# Design review: a minibinder against a bacterial PIN domain protein

The target is a bacterial PIN domain-containing protein, and the binder is a helical miniprotein of 87 residues. All structures here are computer models, and every effect on binding is predicted from them rather than measured.

Target sequence: MRVFFDASVIITALLSPHGGSSFLIEHVKQGRIIGVTSQTVIDEITDPDKSQKLQKSKAEIEIFIANSKLLVRARLSQADIESYKDKIDVEDAHLIAGASFTKCNYLVSLDKKHVVREDVKKQFLPLVIVSPKELLEKLVAEMKL

Starting design: QEEEDESDEEFLRRALAFLRLFLEMAADSGPDGEETRAKLRKEIEENEDDDEKKELLEIIQEEMNWFDDFLEDLAKMIRERRRRRRR

In silico complex, binder last:
Amino acid sequence: MRVFFDASVIITALLSPHGGSSFLIEHVKQGRIIGVTSQTVIDEITDPDKSQKLQKSKAEIEIFIANSKLLVRARLSQADIESYKDKIDVEDAHLIAGASFTKCNYLVSLDKKHVVREDVKKQFLPLVIVSPKELLEKLVAEMKL
Amino acid sequence: QEEEDESDEEFLRRALAFLRLFLEMAADSGPDGEETRAKLRKEIEENEDDDEKKELLEIIQEEMNWFDDFLEDLAKMIRERRRRRRR
Repeated sequence: MRVFFDASVIITALLSPHGGSSFLIEHVKQGRIIGVTSQTVIDEITDPDKSQKLQKSKAEIEIFIANSKLLVRARLSQADIESYKDKIDVEDAHLIAGASFTKCNYLVSLDKKHVVREDVKKQFLPLVIVSPKELLEKLVAEMKL
Repeated sequence: QEEEDESDEEFLRRALAFLRLFLEMAADSGPDGEETRAKLRKEIEENEDDDEKKELLEIIQEEMNWFDDFLEDLAKMIRERRRRRRR
């Protein structure tokens, strides 16, 4: 199982060691799932405006990501995103491109307004777009845990 | 009732492995979740005027709550299936 992680899930795992996002990161650390993200996602998390609101230093964020064992792949270019611009908000298109280019089966996000929506889920099949709750439920039902 | 032996055993194996991983995570995380929840509540109150930060903190709080419920439900299913097997 290859899972692409967005900024919302990584941030939530960073800030809450006792939640479902943190438990998904533990699955990555233990090699139970292959976790993937992109440098575009990392840039979003380490943006000075965002990191100030998180009350975490850039170094603390970078250490968390390094310890997570997430595979960090190349930044997505405008050319990479171009074919998705008419299908999803431009700010979120890099998630679909990133998951596709890294051959992920799943994209996990907490963004119910823009990403984890029924129309978006249907539009990008066979990529399975899920919340952390939905993914953990699948892990219990489908995987040898 | 007679059809459940292999299905129940597979479910119990998965569920216990899942709970074992959670216990490993909890042992590595340090302070308990009550302290984290109290801190989140205080930060939500202090940031009522920052809609983006408030939304983030509320998402985190909601995730902690449903995750606790998820683990409790799993533990209940484990106990129920063990009771049916009389072991």

The binder sits on the target mainly through its first and third helices. From helix 1, Phe18, Leu21, Phe22 and Met25 surround target Phe23. From helix 3, Glu63 hydrogen-bonds to target Ser21, while Trp66, Phe67 and Phe70 lie against target Leu136 and its surroundings. The binder loop after helix 1 meets target His18.

Mutations always refer to the binder, and each variant is compared with the working design, the best one so far.

## Around target Ser21 and Phe23

Glu63→Asp ranks about level with the starting design and is not kept. The shorter acid no longer reaches target Leu110, but it still hydrogen-bonds to the side chain and backbone of Ser21 and adds a bond to the Gly20 backbone. Either carboxylate seems able to serve this polar site.

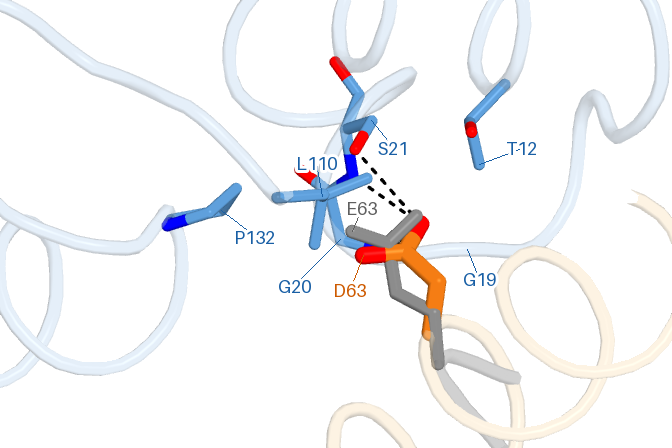
Glu63→Asp near target Gly20, Ser21 and Leu110, with the old side chain in gray, the new one in orange and target residues in blue. Dashes in these pictures mark polar contacts in a single prediction; the discussion ignores those that don't recur across predictions.

Phe18→Met/Phe67→Leu is predicted to strengthen binding and becomes the working design. Met18 keeps target Phe23 and Val140, trading His27 for Leu139 and Met143. Leu67 stays on target Gly19, Gly20 and Phe23 but leaves His18 and Leu136. Binder Leu74 also comes against target Val140. Slimmer side chains may let the helices settle better, though neither mutation can be credited alone.

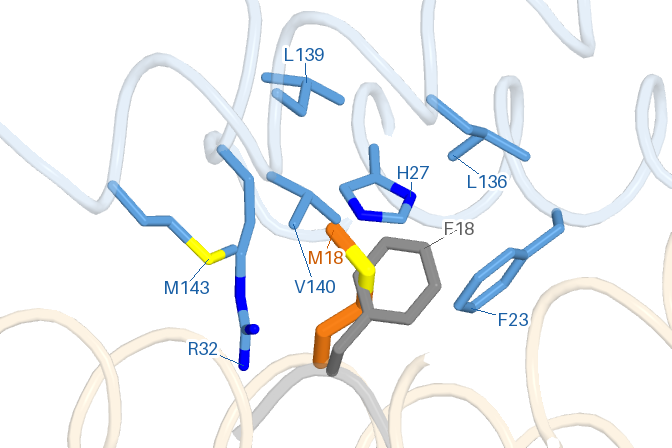
Phe18→Met among target Phe23, His27, Leu139, Val140 and Met143.

## Target Leu110 and the C-terminal helix

With Ile59→Thr, computed binding is essentially unchanged, and Ile59 stays. Isoleucine rests on target Leu110, whereas the smaller, more polar threonine only grazes Leu110 and Thr12. That hydrophobic contact appears to contribute little.

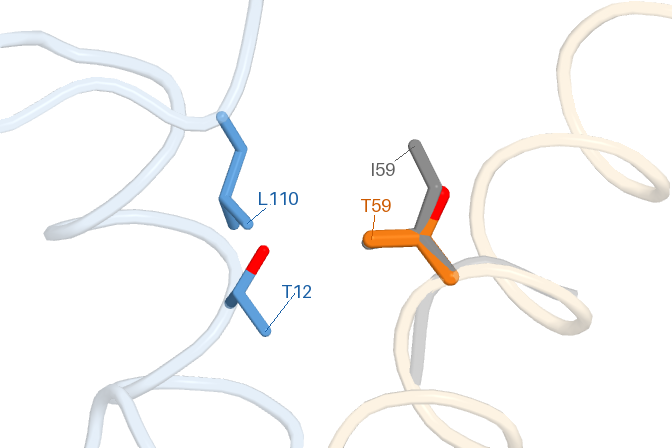
Ile59→Thr beside target Thr12 and Leu110.

Ala15→Val ranks lower and is dropped. Alanine only brushes target Met143, and valine does no more against Val140. The contacts do not explain the loss, although a β-branched residue is generally less favorable in a helix than alanine.

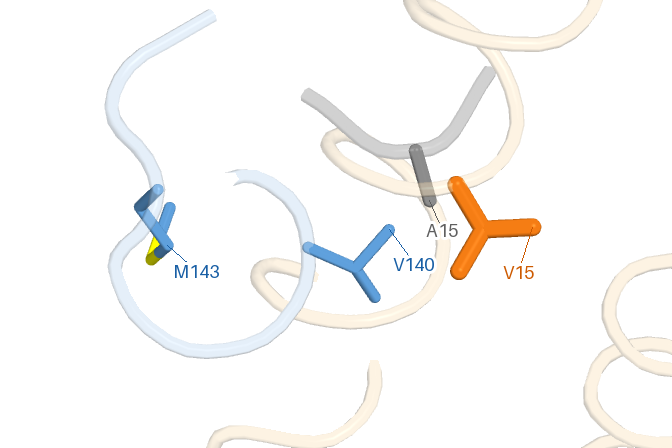
Ala15→Val near target Val140 and Met143.

## The hydrophobic faces of helices 1 and 3

Met25→Ile/Phe70→Leu is expected to be a much weaker binder and is set aside. In the working design, Met25 lies across target Ser22, Phe23 and Glu26, and Phe70 covers Leu136, Glu137 and Val140. The variant cannot be placed reliably on the target, and this result alone does not say which mutation is responsible.

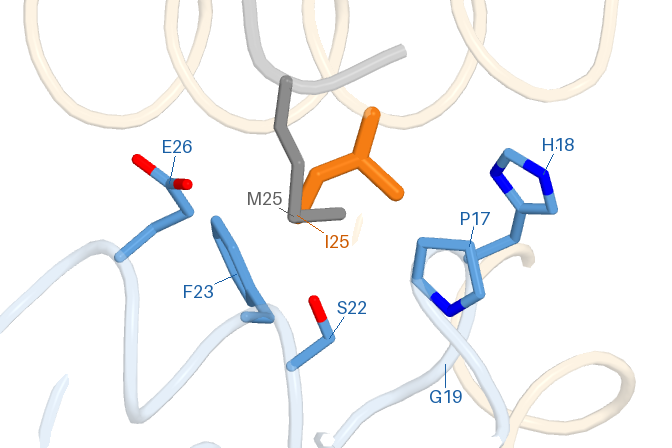
Met25→Ile near target Ser22, Phe23 and Glu26.

For Trp66→Arg/Leu74→Ala, computed binding goes down sharply, and the pair is rejected. Trp66 spreads its ring over target Gly20, Pro132, Lys133 and Leu136, while Leu74 touches Val140. No dependable bound model emerges. Arginine would bring positive charge near target Lys133 and alanine would remove hydrophobic surface, so either could contribute.

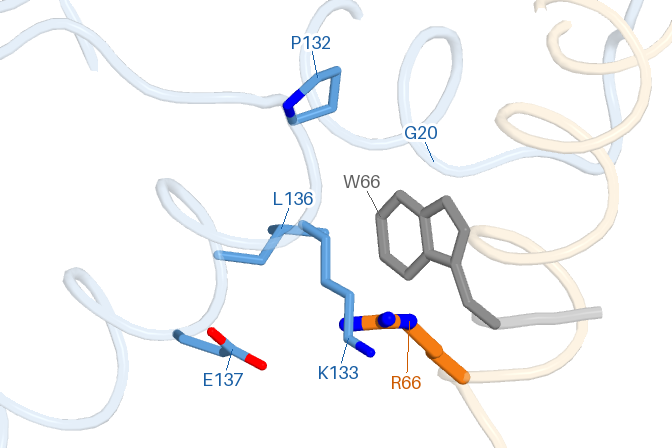
Trp66→Arg, laid onto the earlier design's pose, near target Gly20, Pro132, Lys133 and Leu136.

Ile59→Met makes no appreciable difference to the ranking and is not adopted. Methionine takes over the contact with target Leu110, with small rearrangements elsewhere. Together with the threonine result, this suggests a tolerant position.

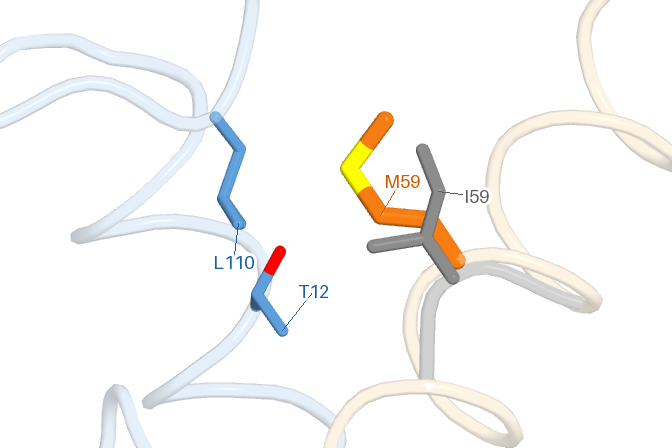
Ile59→Met beside target Thr12 and Leu110.

Leu21→Ala/Met77→Ile is predicted to weaken binding greatly and is discarded. Leu21 fits among target Phe23, Glu26, His27, Gln30 and Arg32, and Met77 touches Val140. The variant's binding mode is uncertain. Alanine would leave much of the Leu21 site empty, a plausible cause that cannot be separated from the change at 77.

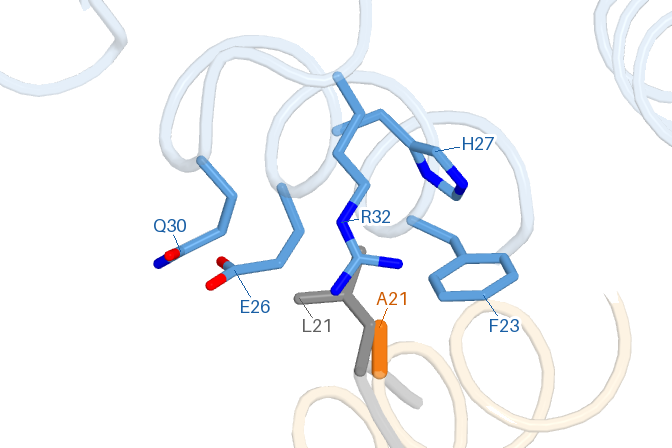
Leu21→Ala, laid onto the earlier design's pose, near target Phe23, Glu26, His27, Gln30 and Arg32.

Leu21→Ile/Leu74→Ala ranks far lower, again without a trustworthy pose, so both leucines stay. Isoleucine branches closer to the backbone and may fit poorly beside target Phe23 and His27. However, Leu74→Ala also accompanied the loss seen with Trp66→Arg and could account for both results.

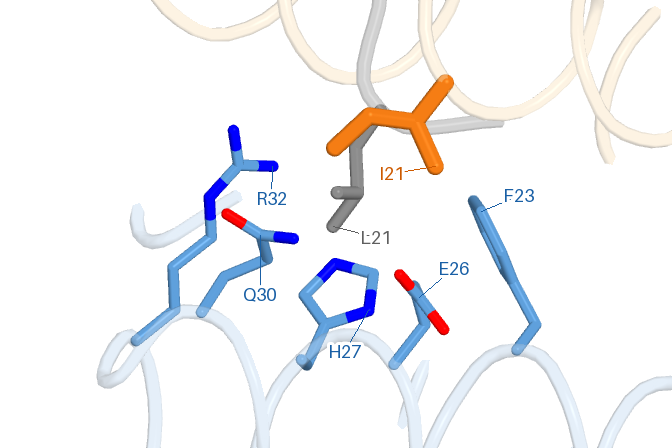
Leu21→Ile near target Phe23, Glu26, His27, Gln30 and Arg32.

Met18→Tyr is expected to be a weaker binder, and methionine is retained. Tyrosine keeps target Leu139, Val140 and Met143 but exchanges Phe23 for His27. Binder Met25 also loses target Glu26, and binder Leu74 loses Val140. A rigid ring may suit this hollow less well than a flexible chain, consistent with the earlier gain when Phe18 was replaced.

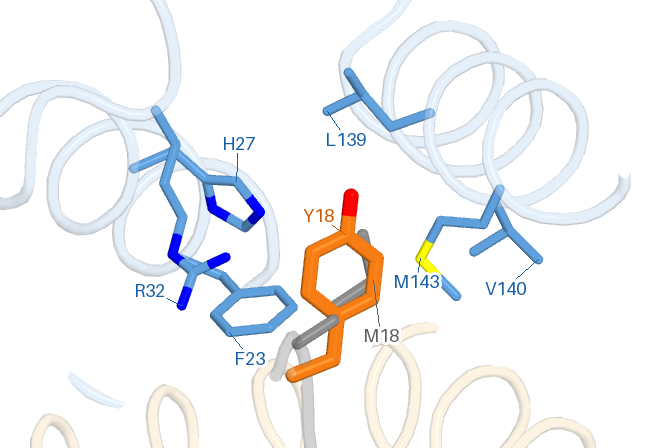
Met18→Tyr among target Phe23, His27, Leu139, Val140 and Met143.

## Helix 3 along target Ser21 and Leu136

Computed binding goes down steeply with Glu63→Leu, which is not kept. The model no longer settles on a credible complex. Leucine cannot make the glutamate's hydrogen bonds to target Ser21, and since aspartate preserved both those bonds and the ranking, their loss is the likely cause.

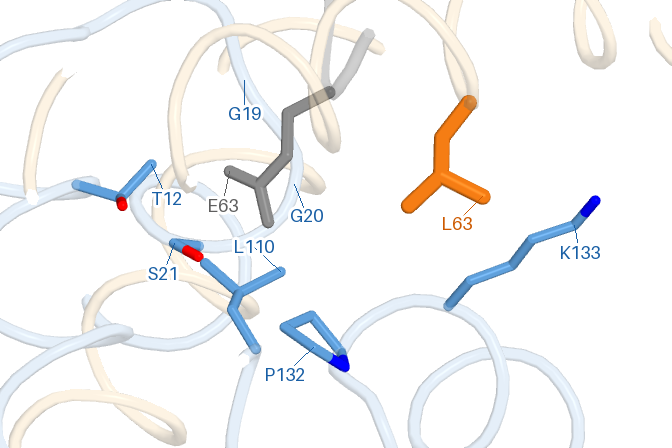
Glu63→Leu, laid onto the earlier design's pose, near target Gly19, Gly20 and Ser21.

Phe70→Leu ranks higher and joins the working design. Leucine keeps target Leu136 and Val140 while releasing Glu137, perhaps a neater fit to the nonpolar patch. Binder Arg14 gains a hydrogen bond to the target Glu142 backbone and Met25 reaches target His18, although Leu74 leaves Val140. The earlier loss with Met25→Ile/Phe70→Leu now points to Ile25, alone or in that combination.

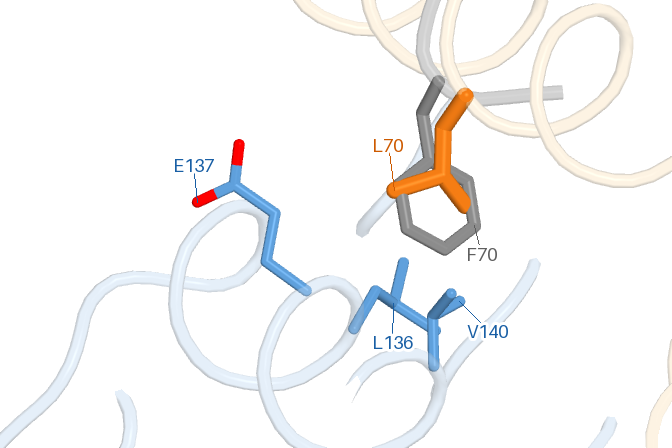
Phe70→Leu against target Leu136, Glu137 and Val140.

Asp32→Leu/Glu63→Lys is expected to be a far weaker binder and is rejected, with no convincing bound arrangement. Asp32 only skims target His18, whereas Glu63 hydrogen-bonds to Gly20 and Ser21. Lysine's charged amine cannot accept those bonds, making it the likelier cause, though the pair does not isolate it.

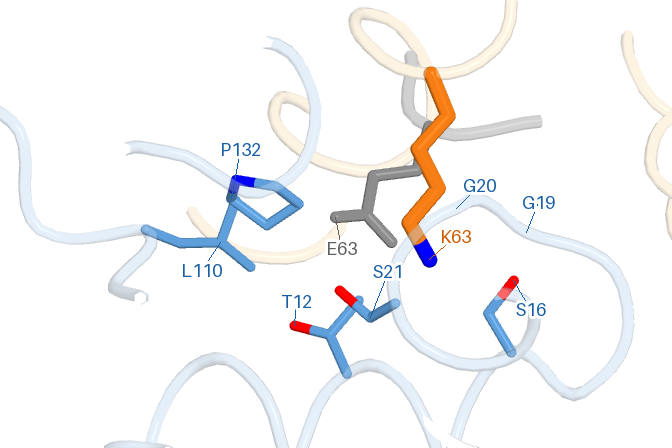
Glu63→Lys near target Gly19, Gly20, Ser21 and Leu110.

## The binder loop at target His18

Pro31→Glu is predicted to strengthen binding and is carried forward. In the working design proline has only slight contact with target His18. Glu31 makes a backbone hydrogen bond to it, and binder Ser29 gains a bond to the same histidine. The benefit may come from a freer loop backbone more than from the new charge.

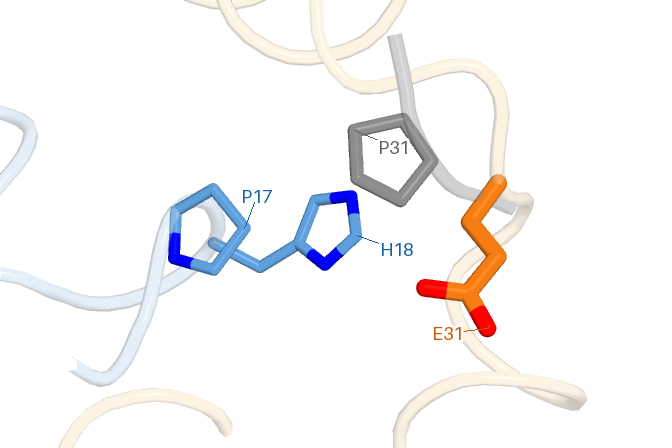
Pro31→Glu near target Pro17 and His18.

Asp32→Pro leaves the ranking about where it was, so Asp32 remains. Both residues make only glancing contact with target His18, and this position seems to need neither charge nor flexibility.

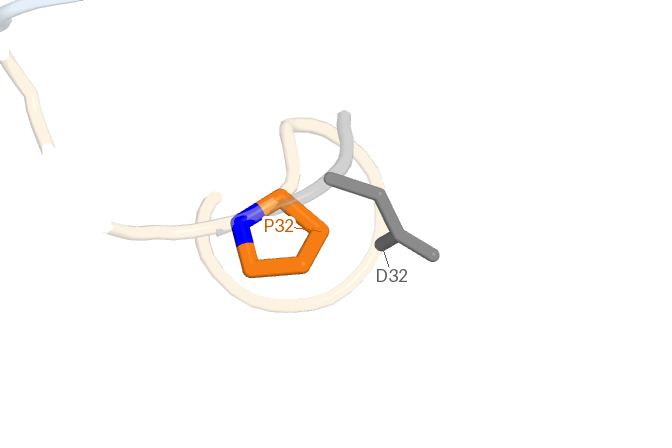
Asp32→Pro, with no target residue close enough to be drawn.

## Helix 1 and the target's C-terminal end

Phe11→Gln/Met25→Asn is predicted to weaken binding and is dropped. Gln11 keeps target Met143 but loses Lys144. Where Met25 spanned target His18, Ser22, Phe23 and Glu26, the short, polar asparagine holds no consistent contact. The binder shifts, and its Arg14 loses target Glu142 and Met143. Lost hydrophobic packing probably matters, but each mutation's share is unknown.

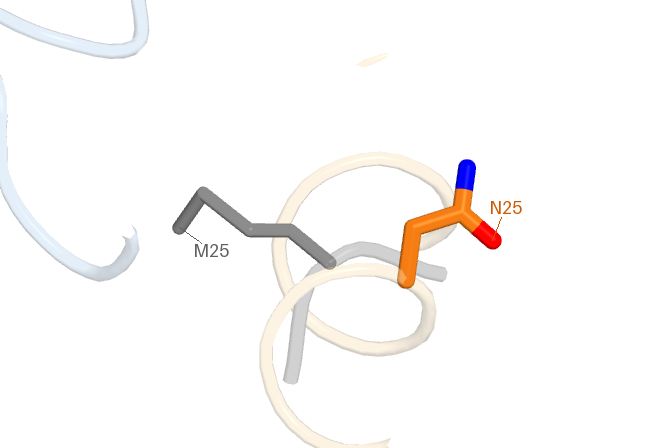
Met25→Asn, with the old binder laid onto the new pose and no target residue close enough to be drawn.

With Phe11→Trp/Lys53→Gln, computed binding goes down, and neither mutation is kept. Tryptophan meets the same target residues as phenylalanine, Met143 and Lys144, and binder position 53 is marginal before and after. Binder Arg14 loses its bond to the target Glu142 backbone, possibly because of the larger ring nearby, but the cause is unresolved.

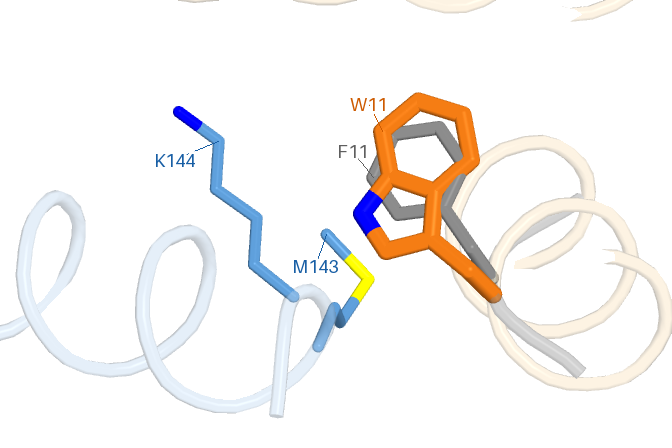
Phe11→Trp against target Met143 and Lys144.

## Target Leu15, Ser16 and His18

Thr36→Ala/Ile60→Met ranks higher and is adopted. Ala36, in helix 2, still rests on target His18 but gives up threonine's hydrogen bond. Met60 contacts target Leu15 and Ser16, as isoleucine did. These contacts do not account for the gain. Both new residues favor helices more than the β-branched ones they replace, which may help.

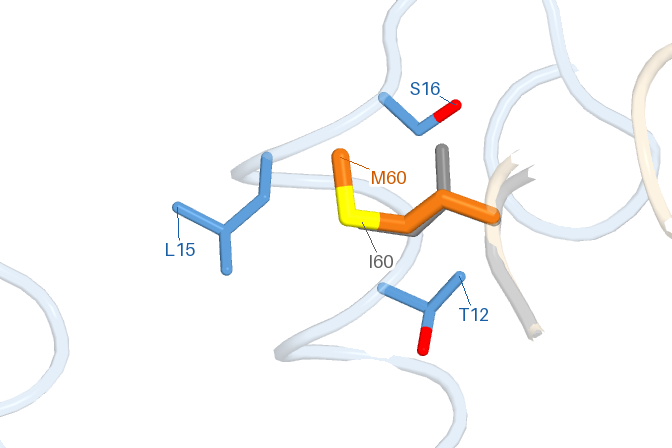
Ile60→Met near target Thr12, Leu15 and Ser16.

## The final design

The best design carries Phe18→Met/Pro31→Glu/Thr36→Ala/Ile60→Met/Phe67→Leu/Phe70→Leu. It ranks far higher than the start, and its interface is modelled with confidence.

Final sequence: QEEEDESDEEFLRRALAMLRLFLEMAADSGEDGEEARAKLRKEIEENEDDDEKKELLEIMQEEMNWLDDLLEDLAKMIRERRRRRRR

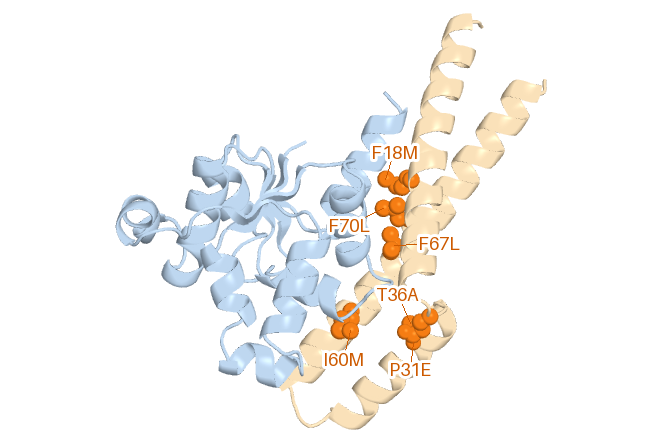
The final complex, with the target in pale blue, the binder in pale orange and side chains that differ from the start as orange spheres.

## What this target wants

The predictions favor a hydrophobic face over target Phe23, Leu136, Val140 and Met143, with flexible or moderately sized side chains: methionine at binder positions 18 and 25, and leucine at 67 and 70. Phe11, Leu21, Trp66 and Leu74 are worth retaining, though the evidence for each comes only from paired mutations.

Beside that face, the models favor an acid at binder position 63, either glutamate or aspartate, to accept hydrogen bonds from target Gly20 and Ser21. They also favor Glu31 over proline in the loop at target His18, and the pairing of Ala36 with Met60. Binder positions 32 and 59 appear to leave room for variation.

The predictions argue against leucine and probably lysine at 63, valine at 15, tyrosine at 18, and probably isoleucine or asparagine at 25. Extra bulk brings no computed gain in these variants; the fit of each side chain appears to matter more.